Mutating a minibinder against very short patch repair endonuclease

The starting design is a 66-residue minibinder that lays its third strand along a strand of the target, bacterial very short patch repair endonuclease, and rests its second helix against a neighbouring target helix. All structures and binding changes here are computed, and none has been checked by measurement.

Target sequence: MDVHDKETRSRNMKAIRSRDTRPELIVRKLLHRNGFRFRVSCGKLPGKPDIWMAKWNTVIFINGCFWHMHECEKFRLPDSRQDFWQKKLNSNRIRDRIKIEELRTLGIRVLTIWECALTGKGKLNDTILLTLFKTWLFSGQSESDIDSGGLTIRK

Starting binder sequence: MELSIDKVKIEETEDGQIKLRHGENKNKKKLSKKEKKEIKSVMKNHPELAFVLEDILEEDEEEEKQ

The two are predicted to dock like this:
């Protein structure tokens, strides 16, 4: 009897249908509520960033911590086929770095907001997230990350 | 450089990155004279942090005036 599989499938479907709490939507809602203008799904730019803010010459990547190998509590290498997953995820991380460098060479500022800052145990409240975002935005710096531990301004 | 007060923790890593952790800033605790001096010193040396540090100083000043 597959009662156990049915419950697992049901939880997965609920997670998919919770689109309004997706990291991308959290960030877009925060930006919109605070008067920032932006475009979504900017496929013509290196790395196809989730958000483009023309006024600030800035792209935002909203990254899942697993798929992009973020060093946080949300990342765990799967127990099986570890060599395969490590190579695959490392390839993603290398590609991420290459695309970020392409963007910076074009003079475009890059912010990465990690899933762990937006959902789950390490989620930053909206007031903190907005303050960190504005701090970097007004700093004029070229690259930064926001994760559950806060803001990192790079170089 | 390092700044560690109730409202904000800031450190510079060995490779030159600046890490900033914003505290739960709903705290209305008044800043000491020493803390204000530290904040202004960090702001002078790190203008890229001005927004958060000016916000903290302005919030404290508004509470002082009521």
């Amino acid at each position: 009897m597959d009662v156990h599989d049915k419950e697992t499938r049901s939880r997965n479907m609920k997670a998919i249908r919770s689109r309004d709490t997706r990291p991308e939507l959290i960030v877009r809602k925060l930006l919109h509520r605070n008067g920032f203008r932006f475009r979504v799904s900017c496929g013509k730019l290196p790395g196809k960033p989730d958000i483009w803010m023309a006024k600030w010459n800035t792209v935002i990547f909203i990254n899942g911590c697993f798929w992009h190998m973020h060093e946080c509590e949300k990342f765990r290498l799967p127990d099986s086929r570890q060599d395969f997953w490590q190579k695959k995820l490392n390839s993603n991380r290398i590609r991420d770095r290459i695309k970020i460098e392409e963007l910076r060479t074009l003079g475009i500022r890059v912010l990465t907001i990690w899933e762990c800052a937006l959902t789950g145990k390490g989620k930053l409240n909206d007031t903190i997230l907005l303050t960190l975002f504005k701090t970097w935005l007004f700093s004029g710096q070229s690259e930064s990350d926001i994760d559950s531990g806060g803001l990192t301004i790079r170089k | 450089m390092e700044l560690s007060i109730d409202k904000v923790k800031i450190e510079e890593t060995e490779d030159g990155q600046i890490k900033l952790r914003h505290g739960e800033n709903k705290n209305k605790k008044k800043l000491s004279k020493k803390e204000k001096k530290e904040i202004k010193s960090v702001m002078k040396n790190h203008p890229e942090l001005a927004f958060v540090l000016e916000d903290i100083l302005e919030e404290d000043e508004e509470e002082e005036k009521q």

The binder's I18 and L20 form backbone hydrogen bonds with the target's I153 and L151. The binder's H22, F51 and V52 meet the target helix running through I128, T131, K134, T135 and F138. Each mutant is compared with the parent, the best design up to that point. Mutations are always in the binder.

Binder F51, in the second helix, lies against the target's T131, K134, T135 and F138. After F51->Q, how well does this binder bind?

Result: Probably far less well, so F51 stays. No reliable bound structure emerges. Glutamine's polar amide is likely a poor substitute for a broad ring covering F138 and the hydrocarbon stem of K134.

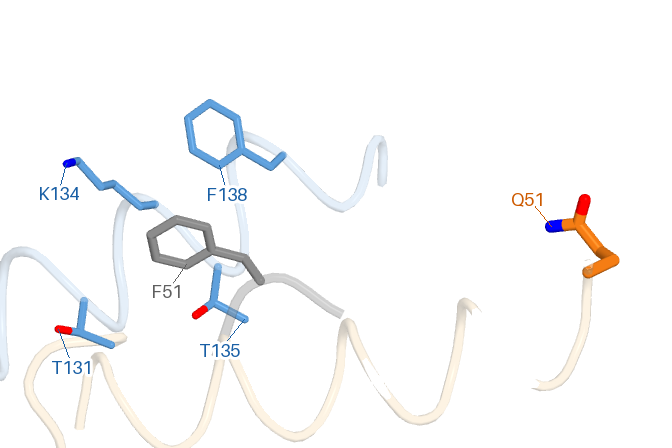
F51->Q laid onto the parent's pose near target T131, K134, T135 and F138, with the old side chain gray, the new one orange and target residues blue. Only one of the repeated predictions is pictured each time, with dashes for its possible hydrogen bonds; some don't hold up in repeat predictions, and the text doesn't count them.

Binder K19, on the third strand, touches the target's T152. What happens to binding if we go with K19->E?

Result: Predicted binding gets much weaker, and K19 is retained. The mutant has no trustworthy placement on the target. Reversing the charge may upset this already acidic binder, but the contact with neutral T152 does not explain so large a loss.

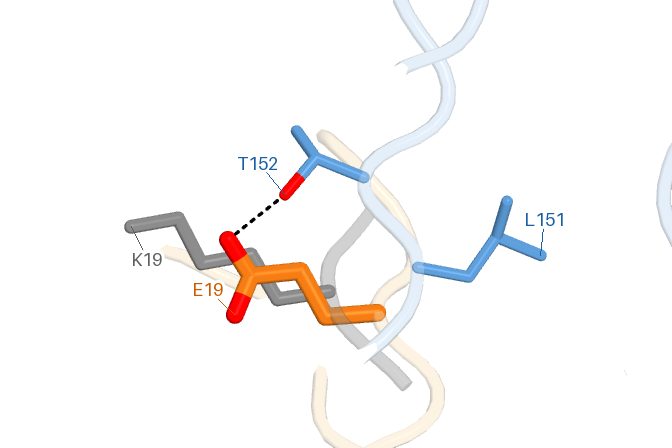
K19->E beside target L151 and T152.

Further along that strand, binder H22 rests on the target's I128 and T131. Would H22->A make the binder better?

Result: Probably not; it looks far worse and is dropped. The complex can no longer be modelled with confidence. Alanine's lone methyl group presumably cannot reach across to the target helix.

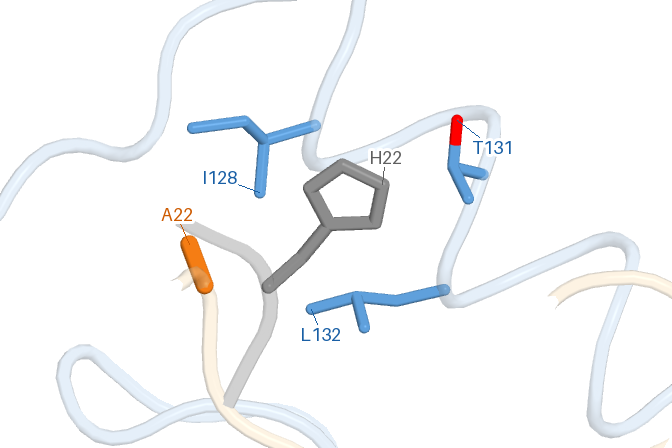
H22->A near target I128, T131 and L132.

Binder I18 pairs through its backbone with the target's I153. Claim: the I18->A mutant and the parent bind the target about equally. True or false?

Result: False; the mutant is predicted to bind far worse, with no dependable binding position, so I18 remains. Alanine can make the same backbone hydrogen bonds, which points to the side chain. Branched isoleucine favors a strand conformation and may hold this segment in shape for pairing.

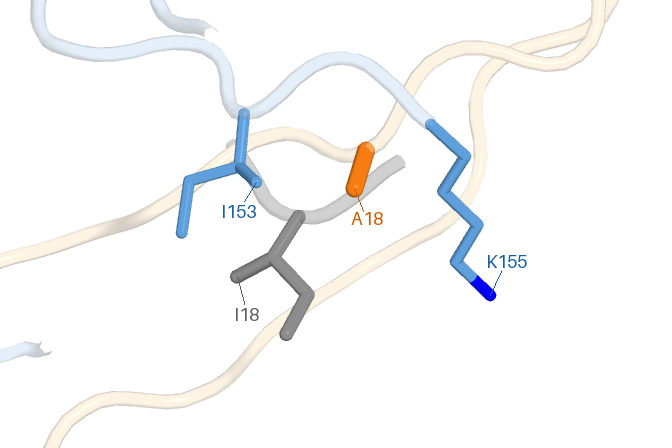
I18->A beside target I153 and K155.

Binder L20 continues the strand pairing, hydrogen-bonding backbone to backbone with the target's L151. Is L20->S likely to be harmful to binding?

Result: Yes, likely very harmful, and leucine is kept. No convincing complex is found. A small, polar serine probably leaves the oily surface around the target's L132 and L151 poorly covered.

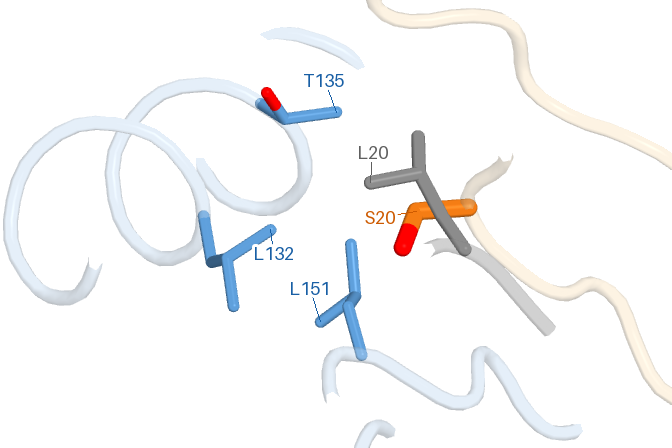
L20->S near target L132, T135 and L151.

Binder K26 sits in a loop and has no lasting contact with the target. After K26->A, how well does this binder bind?

Result: Probably about as well as before, so the parent is unchanged. Alanine also stays clear of the target, which may be why the swap matters little. Elsewhere, a salt bridge appears between binder E48 and target K155 without a clear predicted benefit.

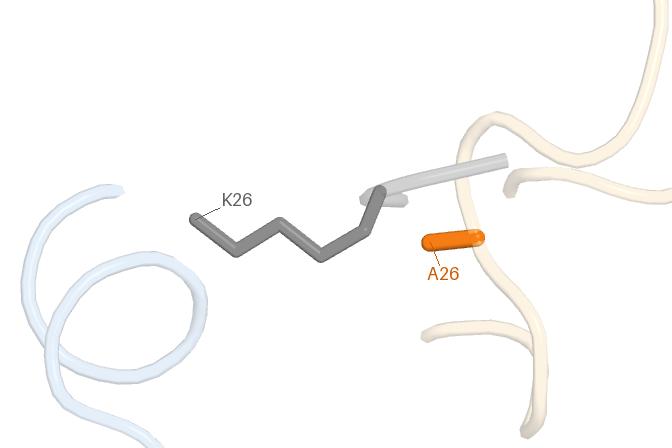
K26->A with the parent laid onto the mutant's pose and no target residue close enough to draw.

Binder F51 still covers the target's T131, K134, T135 and F138. What happens to binding if we go with F51->R?

Result: Binding is computed to weaken sharply, and the mutation is discarded. The bound arrangement becomes uncertain. Arginine is large and has a flat tip, but it is flexible and would bring a positive charge next to K134, so size alone seems insufficient.

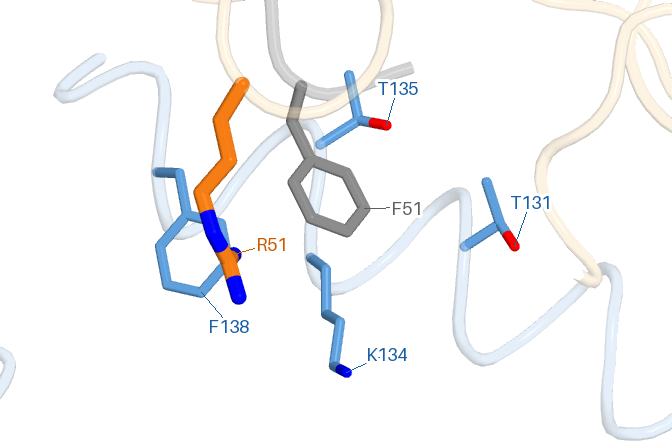
F51->R laid onto the parent's pose near target T131, K134, T135 and F138.

Next door in the helix, binder V52 contacts the target's T131 and T135. Would V52->I make the binder better?

Result: Probably, yes, and this mutant becomes the parent. Isoleucine touches the same threonines. It keeps valine's branched, nonpolar character and adds a carbon, which plausibly fills the space between the helices more snugly.

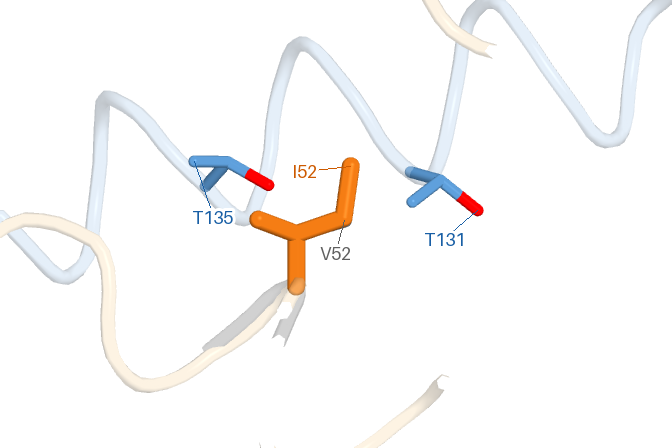
V52->I against target T131 and T135.

In the new parent, binder F51 lies on the target's K134, T135 and F138. Claim: the F51->L mutant and the parent bind the target about equally. True or false?

Result: False; modelled binding is much worse, and F51 stays. Leucine keeps K134 and F138 but loses T135, while binder E48 slips away from target Q141. Being hydrophobic is apparently not enough, as leucine lacks the ring's reach and flat face.

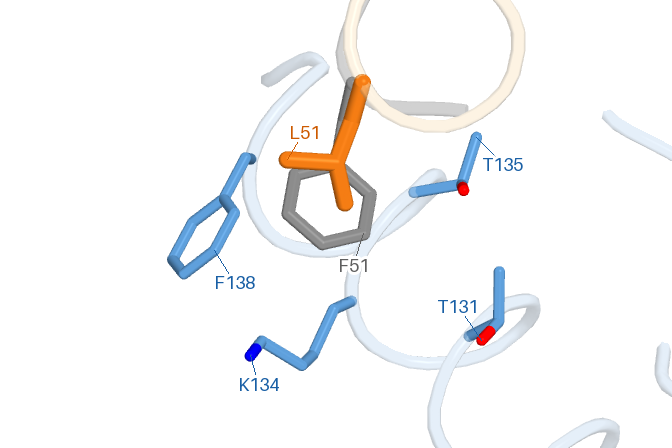
F51->L near target T131, K134, T135 and F138.

Take binder F51 again, with its ring on the target's K134, T135 and F138. Is F51->D likely to be harmful to binding?

Result: Yes, likely very harmful, so it is not adopted. The binder finds no reliable position. Aspartate could in principle attract K134, but it is short, costly to shield from water and unfavorable in mid-helix, any of which might outweigh that attraction.

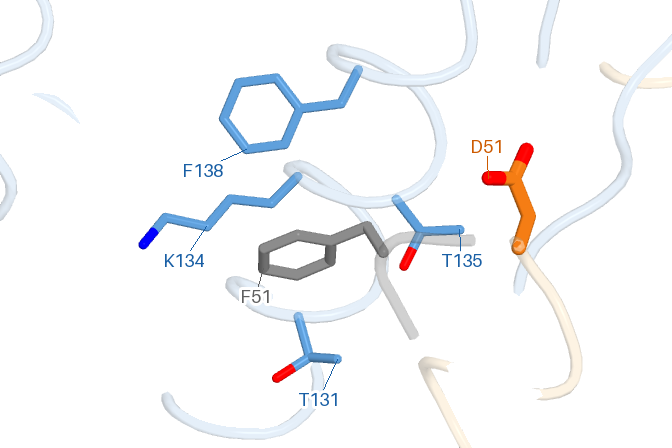
F51->D laid onto the parent's pose near target T131, K134, T135 and F138.

Binder L20 makes its backbone link to the target's L151. After L20->K, how well does this binder bind?

Result: Probably much less well, and L20 is retained. As with serine, no credible complex results. Lysine supplies a long carbon chain, but its charged tip is likely unwelcome among the target's leucines.

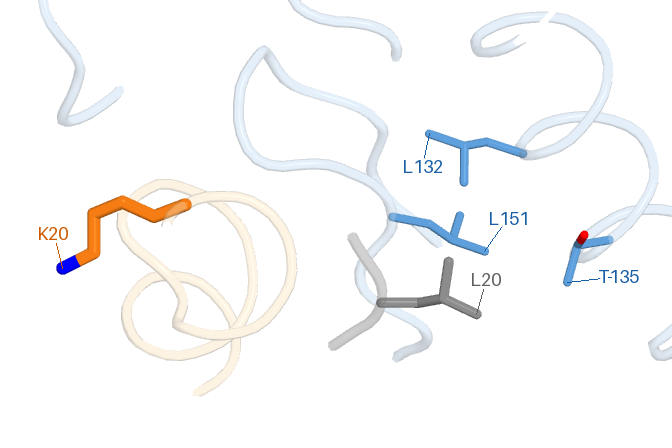
L20->K laid onto the parent's pose near target L132, T135 and L151.

Binder Q17, on the third strand, leans on the target's T152 and R154. What happens to binding if we go with Q17->N?

Result: It is predicted to improve, and N17 joins I52 in the parent. Asparagine gives up T152, keeps R154 and hydrogen-bonds to the backbone of target K155. The shorter side chain may put its amide at a good distance to secure this end of the strand pair. Binder E24 also gains a hydrogen bond to target N125, while binder I52 loses touch with T131, so the benefit may not be purely local.

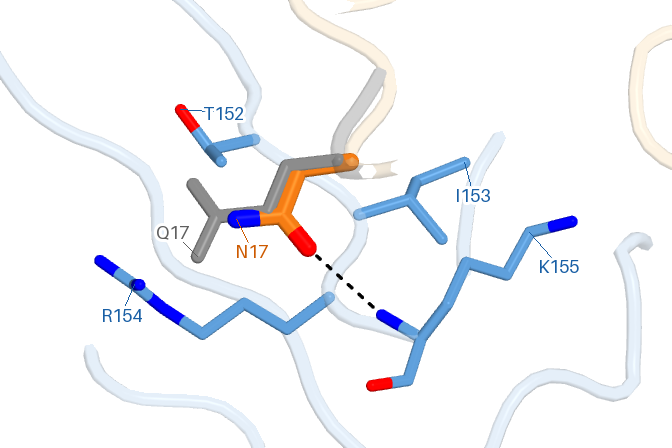
Q17->N beside target T152, I153, R154 and K155.

In this parent too, binder F51 sits against the target's K134, T135 and F138. Would F51->Y make the binder better?

Result: Probably not; it looks unchanged, and the parent keeps phenylalanine. Tyrosine contacts the same residues. The shared aromatic ring seems to do the work, with the added hydroxyl neither helping nor hindering much.

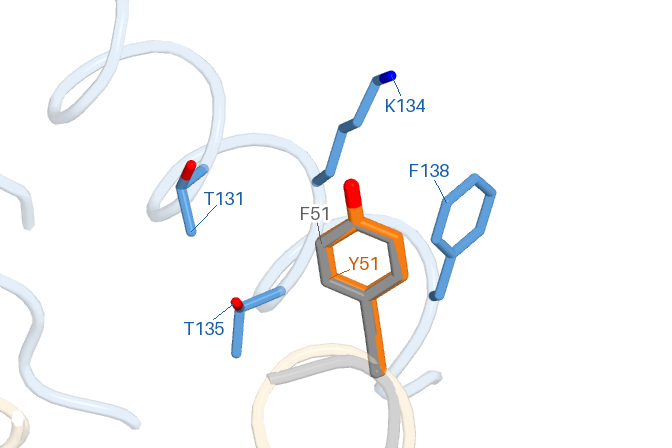
F51->Y near target T131, K134, T135 and F138.

Tryptophan would put a fused double ring where binder F51 meets the target's K134, T135 and F138. Claim: the F51->W mutant and the parent bind the target about equally. True or false?

Result: True, about equally in the prediction, so F51 remains. Tryptophan preserves those contacts, and binder H22 regains a contact with target T131. The site appears open enough to accept a larger aromatic group without rewarding it.

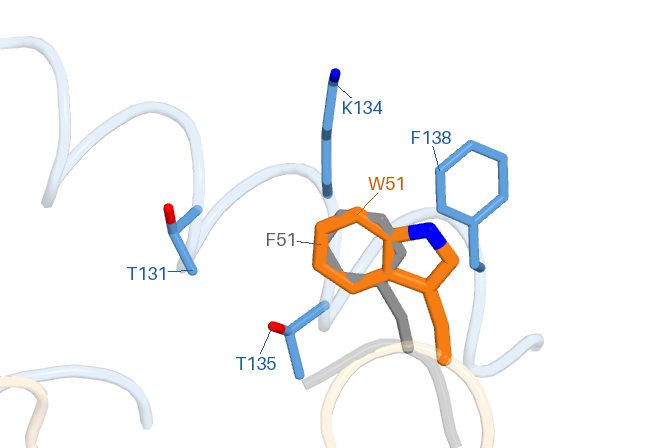
F51->W near target T131, K134, T135 and F138.

Back on the strand, binder L20 is paired with the backbone of the target's L151. Is L20->F likely to be harmful to binding?

Result: Yes, likely very harmful, and the mutant is set aside. Phenylalanine keeps the pairing and adds contacts with the target's L132, T135 and L151. However, binder E24 loses its hydrogen bond to N125, and binder E48 loses the salt bridge to K155 present in this parent. The rigid ring may shift the binder, gaining local contact at the expense of the interface's edges. Together with serine and lysine, this suggests that the position needs a nonpolar side chain of about leucine's size.

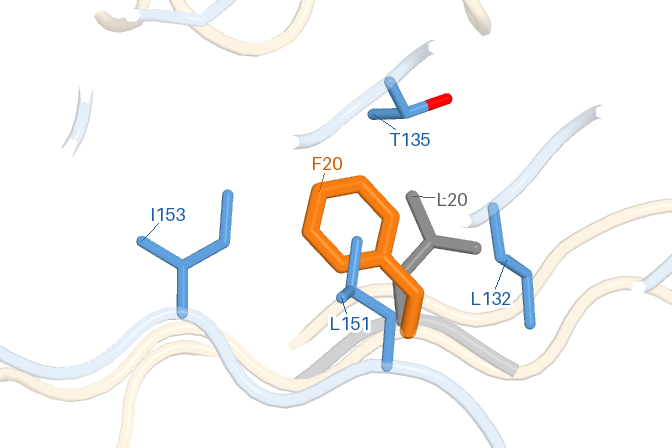
L20->F near target L132, T135, L151 and I153.

Binder L49, in the loop before the second helix, only grazes the target's I153. After L49->K, how well does this binder bind?

Result: Probably far less well, so L49 stays. The model cannot place the mutant with any assurance. Such a faint contact does not account for the loss; leucine may support the binder's own fold, or a charge may be unwelcome near I153.

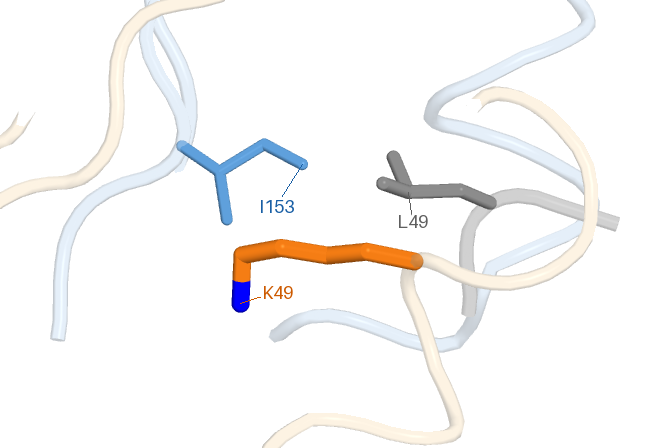
L49->K near target I153.

The parent carries N17 and I52, with its F51 on the target's K134, T135 and F138. What happens to binding if we go with F51->L in this background?

Result: Predicted binding again gets much weaker, and the mutation is left out. Leucine once more holds K134 and F138 but misses T135. Binder I52 recovers its contact with target T131, which apparently cannot make up for the missing ring.

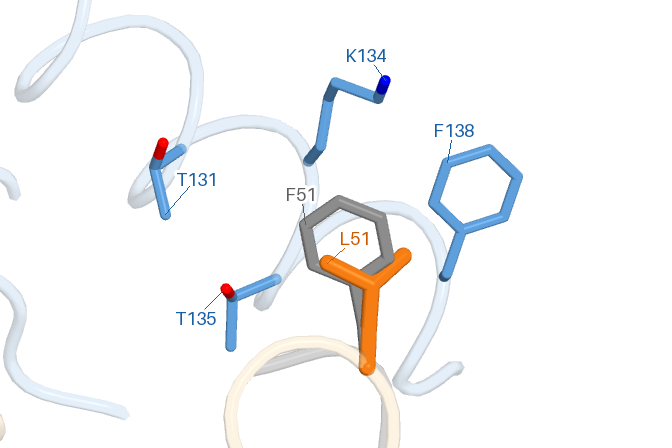
F51->L near target T131, K134, T135 and F138.

Binder H22 now touches only the target's I128. Would H22->I make the binder better?

Result: Probably, yes, and the mutation is carried forward. Isoleucine contacts the target's I128, T131 and L132, and binder L20 now nestles against L132, T135 and L151. Replacing a polar ring with a branched hydrocarbon suited to a strand seems to knit these residues into one hydrophobic cluster. Given the alanine result, the position appears to need bulk as well as nonpolar character.

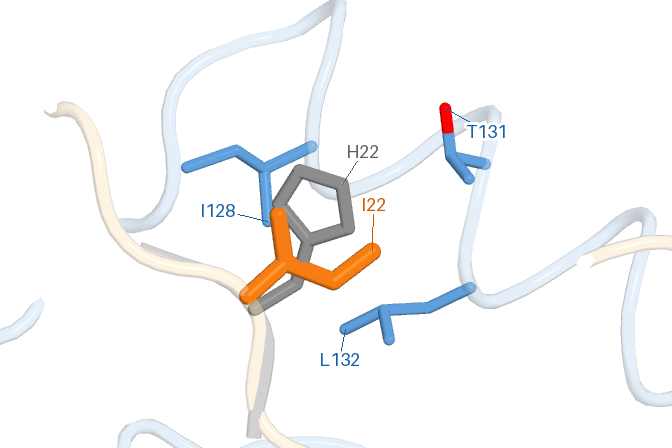
H22->I against target I128, T131 and L132.

The best design overall combines V52->I, Q17->N and H22->I. It is predicted to bind far better than the starting design, with a confidently modelled interface.

Final binder sequence: MELSIDKVKIEETEDGNIKLRIGENKNKKKLSKKEKKEIKSVMKNHPELAFILEDILEEDEEEEKQ

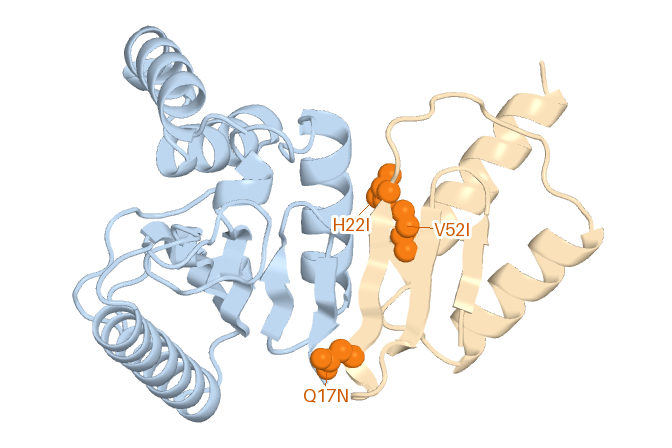
The whole final complex, with the target pale blue, the binder pale orange and the side chains that differ from the start shown as orange spheres.

For this target, the predictions favor a binder that pairs a strand with L151 and I153 while covering the adjacent helix with well-fitted nonpolar side chains. On the binder's strand, that means isoleucine at 18, leucine at 20 against the target's L132, T135 and L151, and isoleucine at 22 against I128, T131 and L132. Asparagine at 17 adds a hydrogen bond to the target's K155 backbone, and binder E48 forms a salt bridge with the same lysine. On the binder's helix, position 51 needs an aromatic ring over the target's K134, T135 and F138, with phenylalanine, tyrosine and tryptophan about equal, and isoleucine is preferred to valine at 52.

The predictions argue against glutamine, arginine, aspartate or leucine at binder position 51, serine, lysine or phenylalanine at 20, and alanine at 18 or 22. They also favor keeping K19 over glutamate and L49 over lysine, even though both make only modest contact with the target.